# Fitting a nanobody to an SseB N-terminal domain protein

The surface this nanobody covers is made largely of loops, with contributions from helices and strands, and mixes hydrophobic side chains with acidic ones. It belongs to the target, an SseB protein N-terminal domain-containing protein from Sterolibacterium. All structures and binding effects here come from computed models of the complex, not from measurements.

Target sequence: MTLADYIAQPPSSGETGLALQPFLDTPVYFNQPPENRAQTLTSSADVDWPLEAKRIGELVTLVFYTDPAHRRLEQPCATLPLRECLQISFDFPGADAIALVNPDMRWKSFRKEDFERLLNAVPGGGYR

Starting nanobody: QVQLQESGGGLVQAGGSLRLSCAASGNTFNIILMGWYRQAPGKEREFVASIFRVGIAFYADSVKGRFTISRDNAKNTVYLQMNSLKPEDTAVYYCAVTLYVSGGGLGSIKYWGQGTQVTVSS

The two are predicted to dock like this:
Amino acid sequence: MTLADYIAQPPSSGETGLALQPFLDTPVYFNQPPENRAQTLTSSADVDWPLEAKRIGELVTLVFYTDPAHRRLEQPCATLPLRECLQISFDFPGADAIALVNPDMRWKSFRKEDFERLLNAVPGGGYR
Amino acid sequence: QVQLQESGGGLVQAGGSLRLSCAASGNTFNIILMGWYRQAPGKEREFVASIFRVGIAFYADSVKGRFTISRDNAKNTVYLQMNSLKPEDTAVYYCAVTLYVSGGGLGSIKYWGQGTQVTVSS
Repeated sequence: MTLADYIAQPPSSGETGLALQPFLDTPVYFNQPPENRAQTLTSSADVDWPLEAKRIGELVTLVFYTDPAHRRLEQPCATLPLRECLQISFDFPGADAIALVNPDMRWKSFRKEDFERLLNAVPGGGYR
Repeated sequence: QVQLQESGGGLVQAGGSLRLSCAASGNTFNIILMGWYRQAPGKEREFVASIFRVGIAFYADSVKGRFTISRDNAKNTVYLQMNSLKPEDTAVYYCAVTLYVSGGGLGSIKYWGQGTQVTVSS
């Protein structure tokens, strides 16, 4: 079962971030910060978005995609193993959750507390 | 509210190495991303490298394999080790840091250093 297959499944009772454990080494994809895409910087000290984020309900949610050809990815996109995306997201002080989004726009979200236990099980210790 | 101090620039021959440093001071506890940018005369500023607090780094294609970014979170300092320097690496190098600012939909704020000159002679 691939990560995309798991994300396509309907929600189930008691679903937690532990379901992601088989996929921690699976590459996921995301939009790079604007400055990394060879975009001309016009000078701004105002607002800069280091990662794509959306507000889902009251939760600030960092967005990652399961397919490098996803239509919402601006090219060139970034890629990291899911494990590393979780590490960045957990350390990100304003983020509450992540979302993993399939090409057909089916998605699942995971709160920091939902995937914290996975990060505590990795070599080098848990990440706060 | 964040002050940045770059150091380590200078003149070097092609093929040589330099190490840039940038220390952040002031209200630094929310610095999530530190990075380096450069601007050559008559060109627009371009991205070089950035590194998240957790140590995960990104590089421009033009510097991959030659430059290495690292950071010391205890000192709030970012480093750029530049090896195999080429004349086209000649530029003013700017340190930048990104802070997360919570509340009211603000997102993040980026602060810039004053820059340090790197000159690579042929």

Residues are numbered sequentially along each chain, not by an antibody scheme. Every mutation is made in the binder, on the working design, meaning the best so far.

## 1. S108D

What happens when S108 in CDR3, which hydrogen-bonds to the backbone of target D48, becomes aspartate? Predicted affinity falls, and serine stays. The aspartate rests against target W49 and P50 without those bonds, and binder F52 loses contact with target L51. A negative charge is probably unwelcome beside this acidic loop.

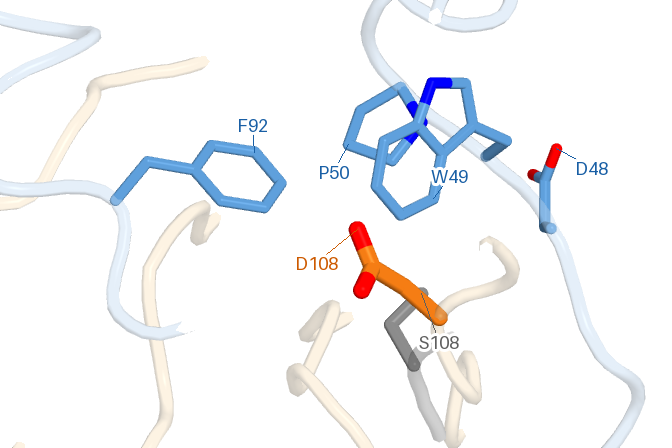
S108D near target D48, W49, P50 and F92, with the old side chain gray, the new one orange and target residues blue. Each close-up shows one of several predicted models, with close polar atoms joined by dashes; a bond that most other predictions lack is treated as absent in the text.

## 2. N30K and R53I

Binder N30 grazes target P93, while binder R53 forms a salt bridge with target D91 and hydrogen-bonds to its backbone. What if they become lysine and isoleucine? Predicted affinity falls steeply, and both are dropped. The mutant has no reliable modelled pose. Losing the salt bridge is a plausible cause, but neither mutation is tested alone.

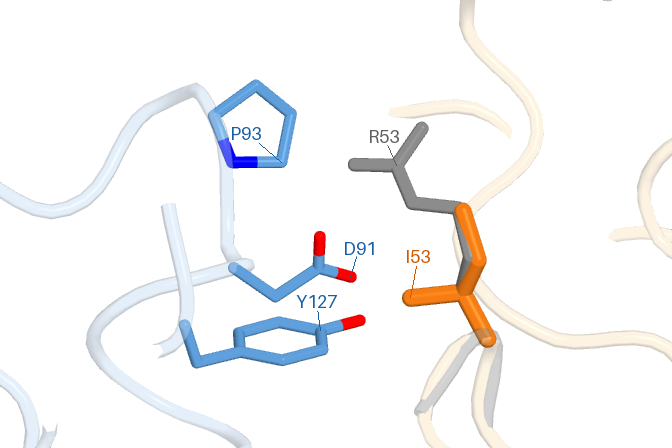
R53I laid onto the earlier design's pose, near target D91, P93 and Y127.

## 3. K110R

How does arginine compare with K110 in CDR3, which makes a salt bridge with target E35? Predicted affinity holds about level, so the working design is unchanged. Arginine only brushes E35, and binder S108 loses its backbone-to-backbone bond with target D48. New contacts, from binder F58 and L106 to target A78 and A53 respectively, may compensate.

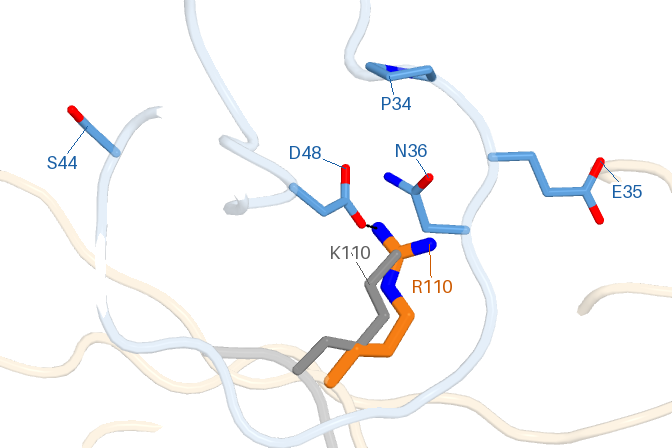
K110R with target P34, E35, N36, S44 and D48.

## 4. S108E

What does glutamate do in place of S108, the partner of target D48? Predicted affinity falls, and the mutant is set aside. Its placement is uncertain, but the similar result with aspartate suggests repulsion from target D46 and D48.

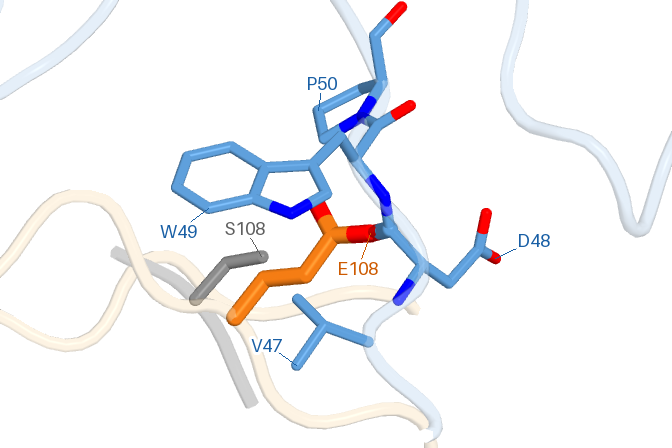
S108E beside target V47, D48, W49 and P50.

## 5. I56S

I56 in CDR2 lies against target L80, E84 and I88. How does serine fare there? It brings a fall in predicted affinity, so isoleucine remains. No dependable pose emerges; a small polar side chain probably leaves the hydrophobic L80 and I88 poorly covered.

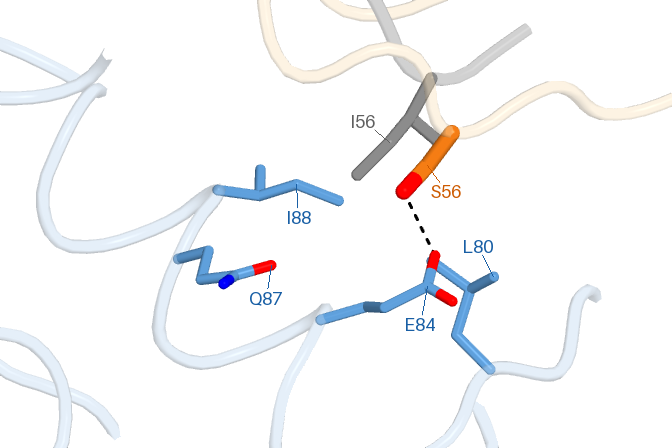
I56S with target L80, E84, Q87 and I88.

## 6. F52L

What follows when F52 in CDR2, whose ring meets target L51 and I88, becomes leucine? Predicted affinity falls sharply, and phenylalanine is retained. The model cannot place this mutant with confidence. Leucine is also hydrophobic, but may lack the reach and flat face that this spot needs.

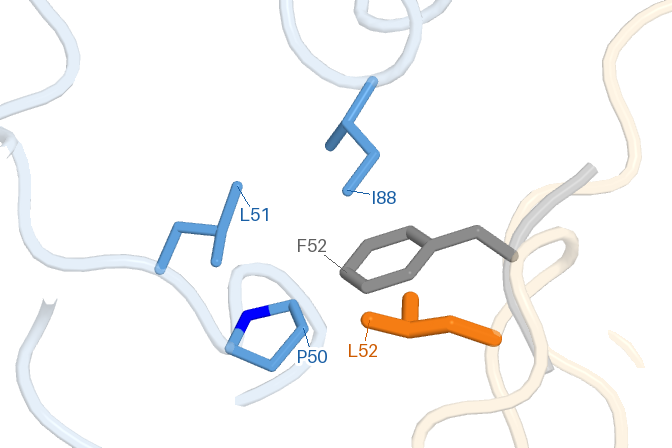
F52L near target P50, L51 and I88.

## 7. S108Y

What does tyrosine do in place of S108, with its hydrogen bonds to target D48? Predicted affinity rises, and this mutant becomes the working design. The ring settles against target W49, P50 and F92, and the tyrosine hydrogen-bonds to the backbone of target P93. The pose shifts, and binder R53 loses its packing against target D91. An uncharged aromatic side chain seems to suit this cluster of rings well enough to outweigh serine's lost bonds.

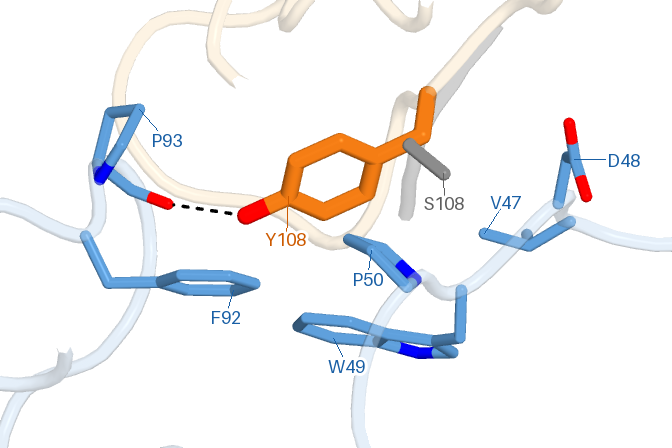
S108Y among target V47, D48, W49, P50, F92 and P93.

## 8. F52R

How does the design respond when arginine replaces F52 against target L51 and I88? A large fall in predicted affinity follows, and the mutation is discarded. The binding geometry is unresolved. As with leucine, the aromatic ring is gone, and putting a charge on a hydrophobic patch may carry its own cost.

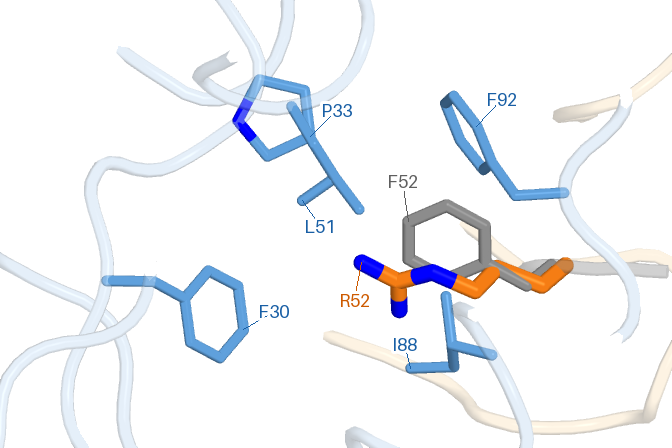
R52 of the F52R mutant, overlaid on the earlier pose near target F30, L51, I88 and F92.

## 9. L33S and Y108D

Binder L33 contacts target P33, and binder Y108 engages target W49, P50, F92 and P93. What if they become serine and aspartate? Predicted affinity falls a long way, and neither is kept. There is no trustworthy pose. Both mutations remove nonpolar surface, and aspartate at 108 was unfavorable earlier, but their shares of this loss cannot be separated.

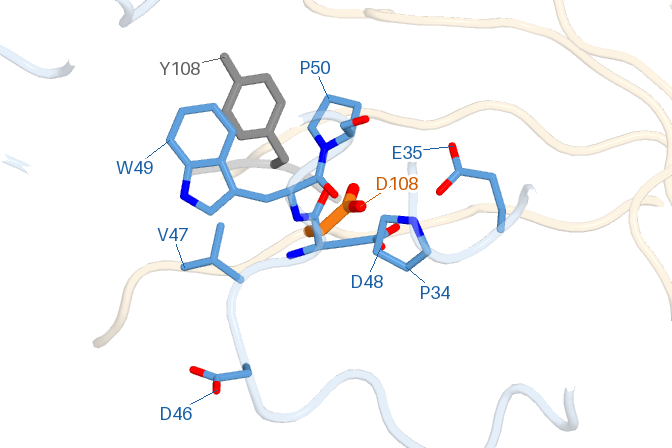
Y108D superimposed on the earlier pose, near target D46, D48, W49 and P50.

## 10. V54Y

V54 in CDR2 sits against the target helix at I88 and D91. What comes of tyrosine here? Predicted affinity falls heavily, so valine stays. The model finds no convincing arrangement, perhaps because the ring is too bulky to fit beside the helix.

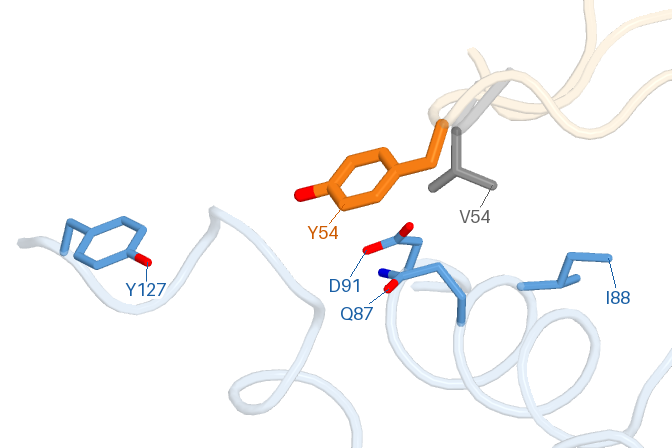
V54Y with target Q87, I88, D91 and Y127.

## 11. F58Y

In the working design, F58 in CDR2 only skims target A78. What does adding a hydroxyl do? The fall in predicted affinity is large, and phenylalanine remains. The mutant's pose is uncertain, and so light a contact does not explain the loss. Possibly the hydroxyl is buried without a partner.

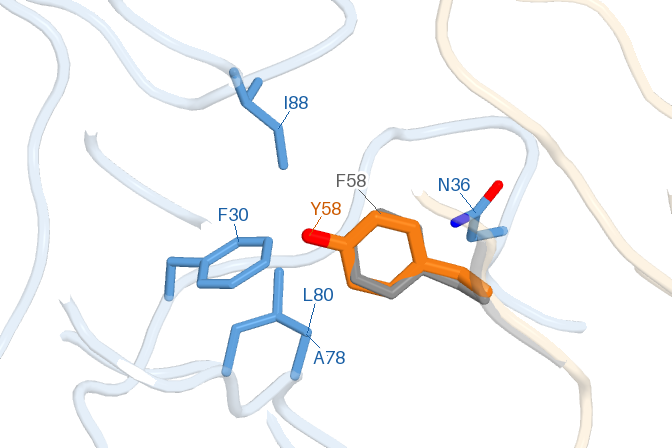
F58Y laid onto the earlier pose, near target F30, N36, A78 and L80.

## 12. V54K

What if lysine takes over from V54, next to target I88 and D91? Predicted affinity falls sharply, leaving the working design as it is. Despite the nearby acid, no reliable complex is predicted. Like tyrosine, lysine may need more room than the site offers.

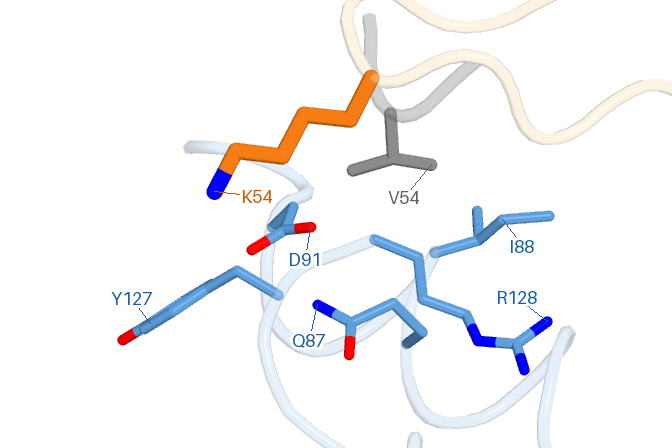
V54K near target Q87, I88, D91, Y127 and R128.

## 13. I32L and K110R

Binder I32 rests on target F92 and P93, and binder K110 pairs with target E35. How do leucine and arginine fare together? Predicted affinity rises, and both join the working design. Leucine keeps the same partners, while arginine gives up the salt bridge and lightly touches target P33 and P34. These contacts do not explain the gain. K110R alone was neutral, but that was before S108Y shifted the pose, so neither mutation can take sole credit.

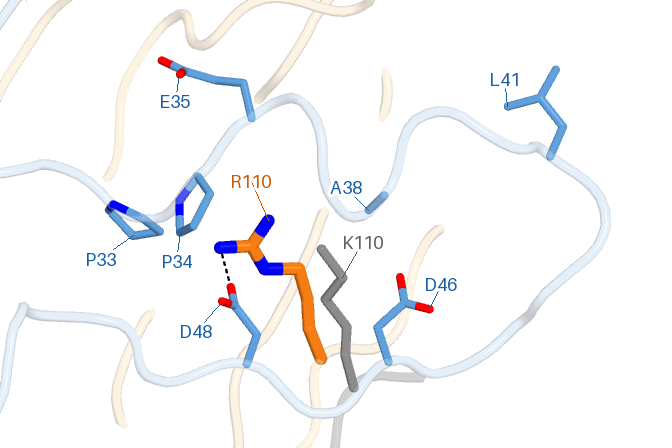
K110R with target P33, P34, E35, L41 and D48.

## 14. V54L

What is the effect of leucine, one carbon larger, where V54 meets target I88 and D91? Predicted affinity falls steeply, and valine is kept. This mutant also lacks a well-defined pose. Three larger residues of differing chemistry have now fared badly, which suggests a need for valine's compact, branched shape.

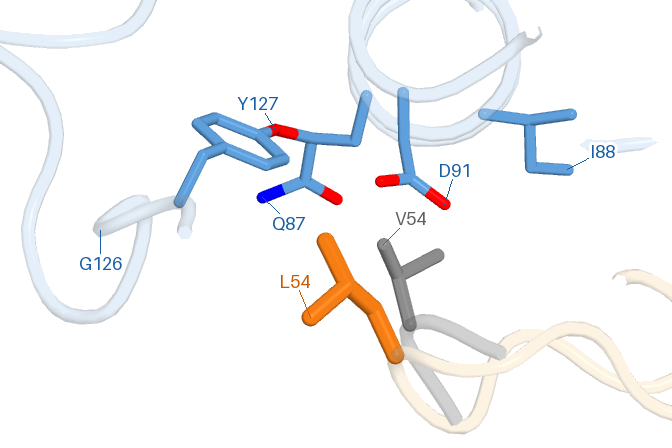
V54L overlaid on the earlier pose, near target Q87, I88, D91 and Y127.

## 15. S50N

Binder S50 in CDR2 has no consistent contact with the target. What changes with asparagine? Predicted affinity rises, and the mutation is carried forward. Binder N50 hydrogen-bonds to target N36, and binder Y37 gains a hydrogen bond to target E35, which binder F47 no longer touches. The longer amide probably spans a gap that serine cannot.

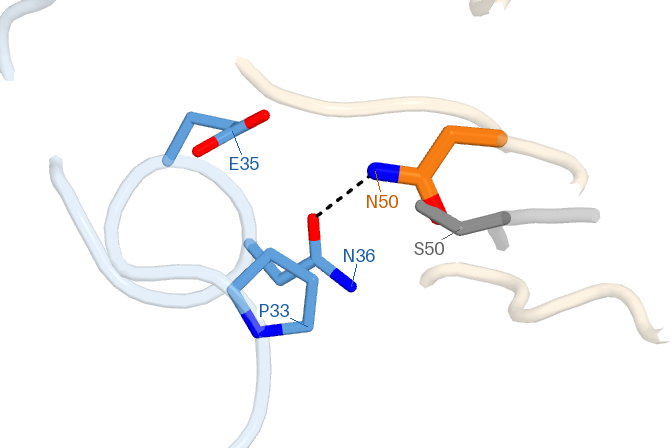
S50N beside target P33, E35 and N36.

## 16. Y100V

Y100 in CDR3 covers target P93 and G94. What happens with valine? Predicted affinity falls far, so tyrosine stays. Valine reaches only P93, and although binder L106 picks up target W49, the hydrogen bonds from binder Y37 and N50 disappear. The large ring may steady the interface well beyond its own neighbors.

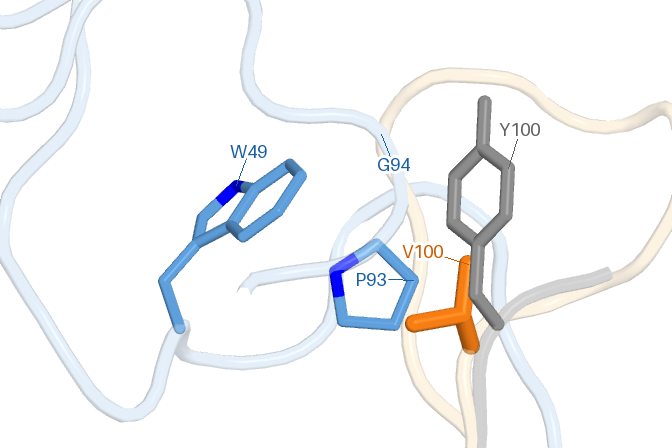
Y100V with target W49, P93 and G94.

## The final design

The best design carries I32L, S50N, S108Y and K110R, and its predicted affinity is far above that of the start. In its confidently modelled interface, binder R53 again packs against target D91, and binder R110 forms a salt bridge with target E35, a contact that varies between models.

Final sequence: QVQLQESGGGLVQAGGSLRLSCAASGNTFNILLMGWYRQAPGKEREFVANIFRVGIAFYADSVKGRFTISRDNAKNTVYLQMNSLKPEDTAVYYCAVTLYVSGGGLGYIRYWGQGTQVTVSS

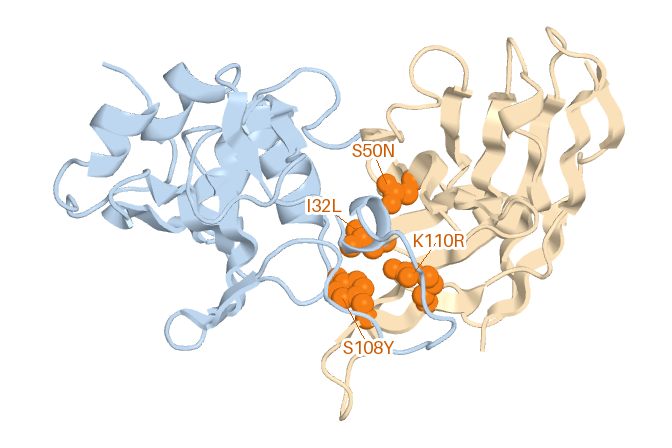
The whole final complex, with the target pale blue, the binder pale orange and the side chains that differ from the start as orange spheres.

## What this target wants from a binder

The predictions favor a closely fitted hydrophobic CDR2 around target I88: an aromatic F52, a compact V54 and a nonpolar I56, with F58 nearby on target F30 and A78. In CDR3 they favor tyrosines, Y100 over target P93 and G94 and Y108 against target W49, P50 and F92. Binder L32 also lies on target F92 and P93.

Polar partners complete the modelled interface. An amide at binder position 50 reaches target N36, binder Y37 and R110 meet target E35, and binder R53 pairs with target D91.

The predictions argue against acids at binder position 108, larger residues at 54, small replacements at 56 or 100, and loss of the ring at 52. Even conservative swaps in CDR2 call for care, since F52L, V54L and F58Y each cost a great deal of predicted affinity.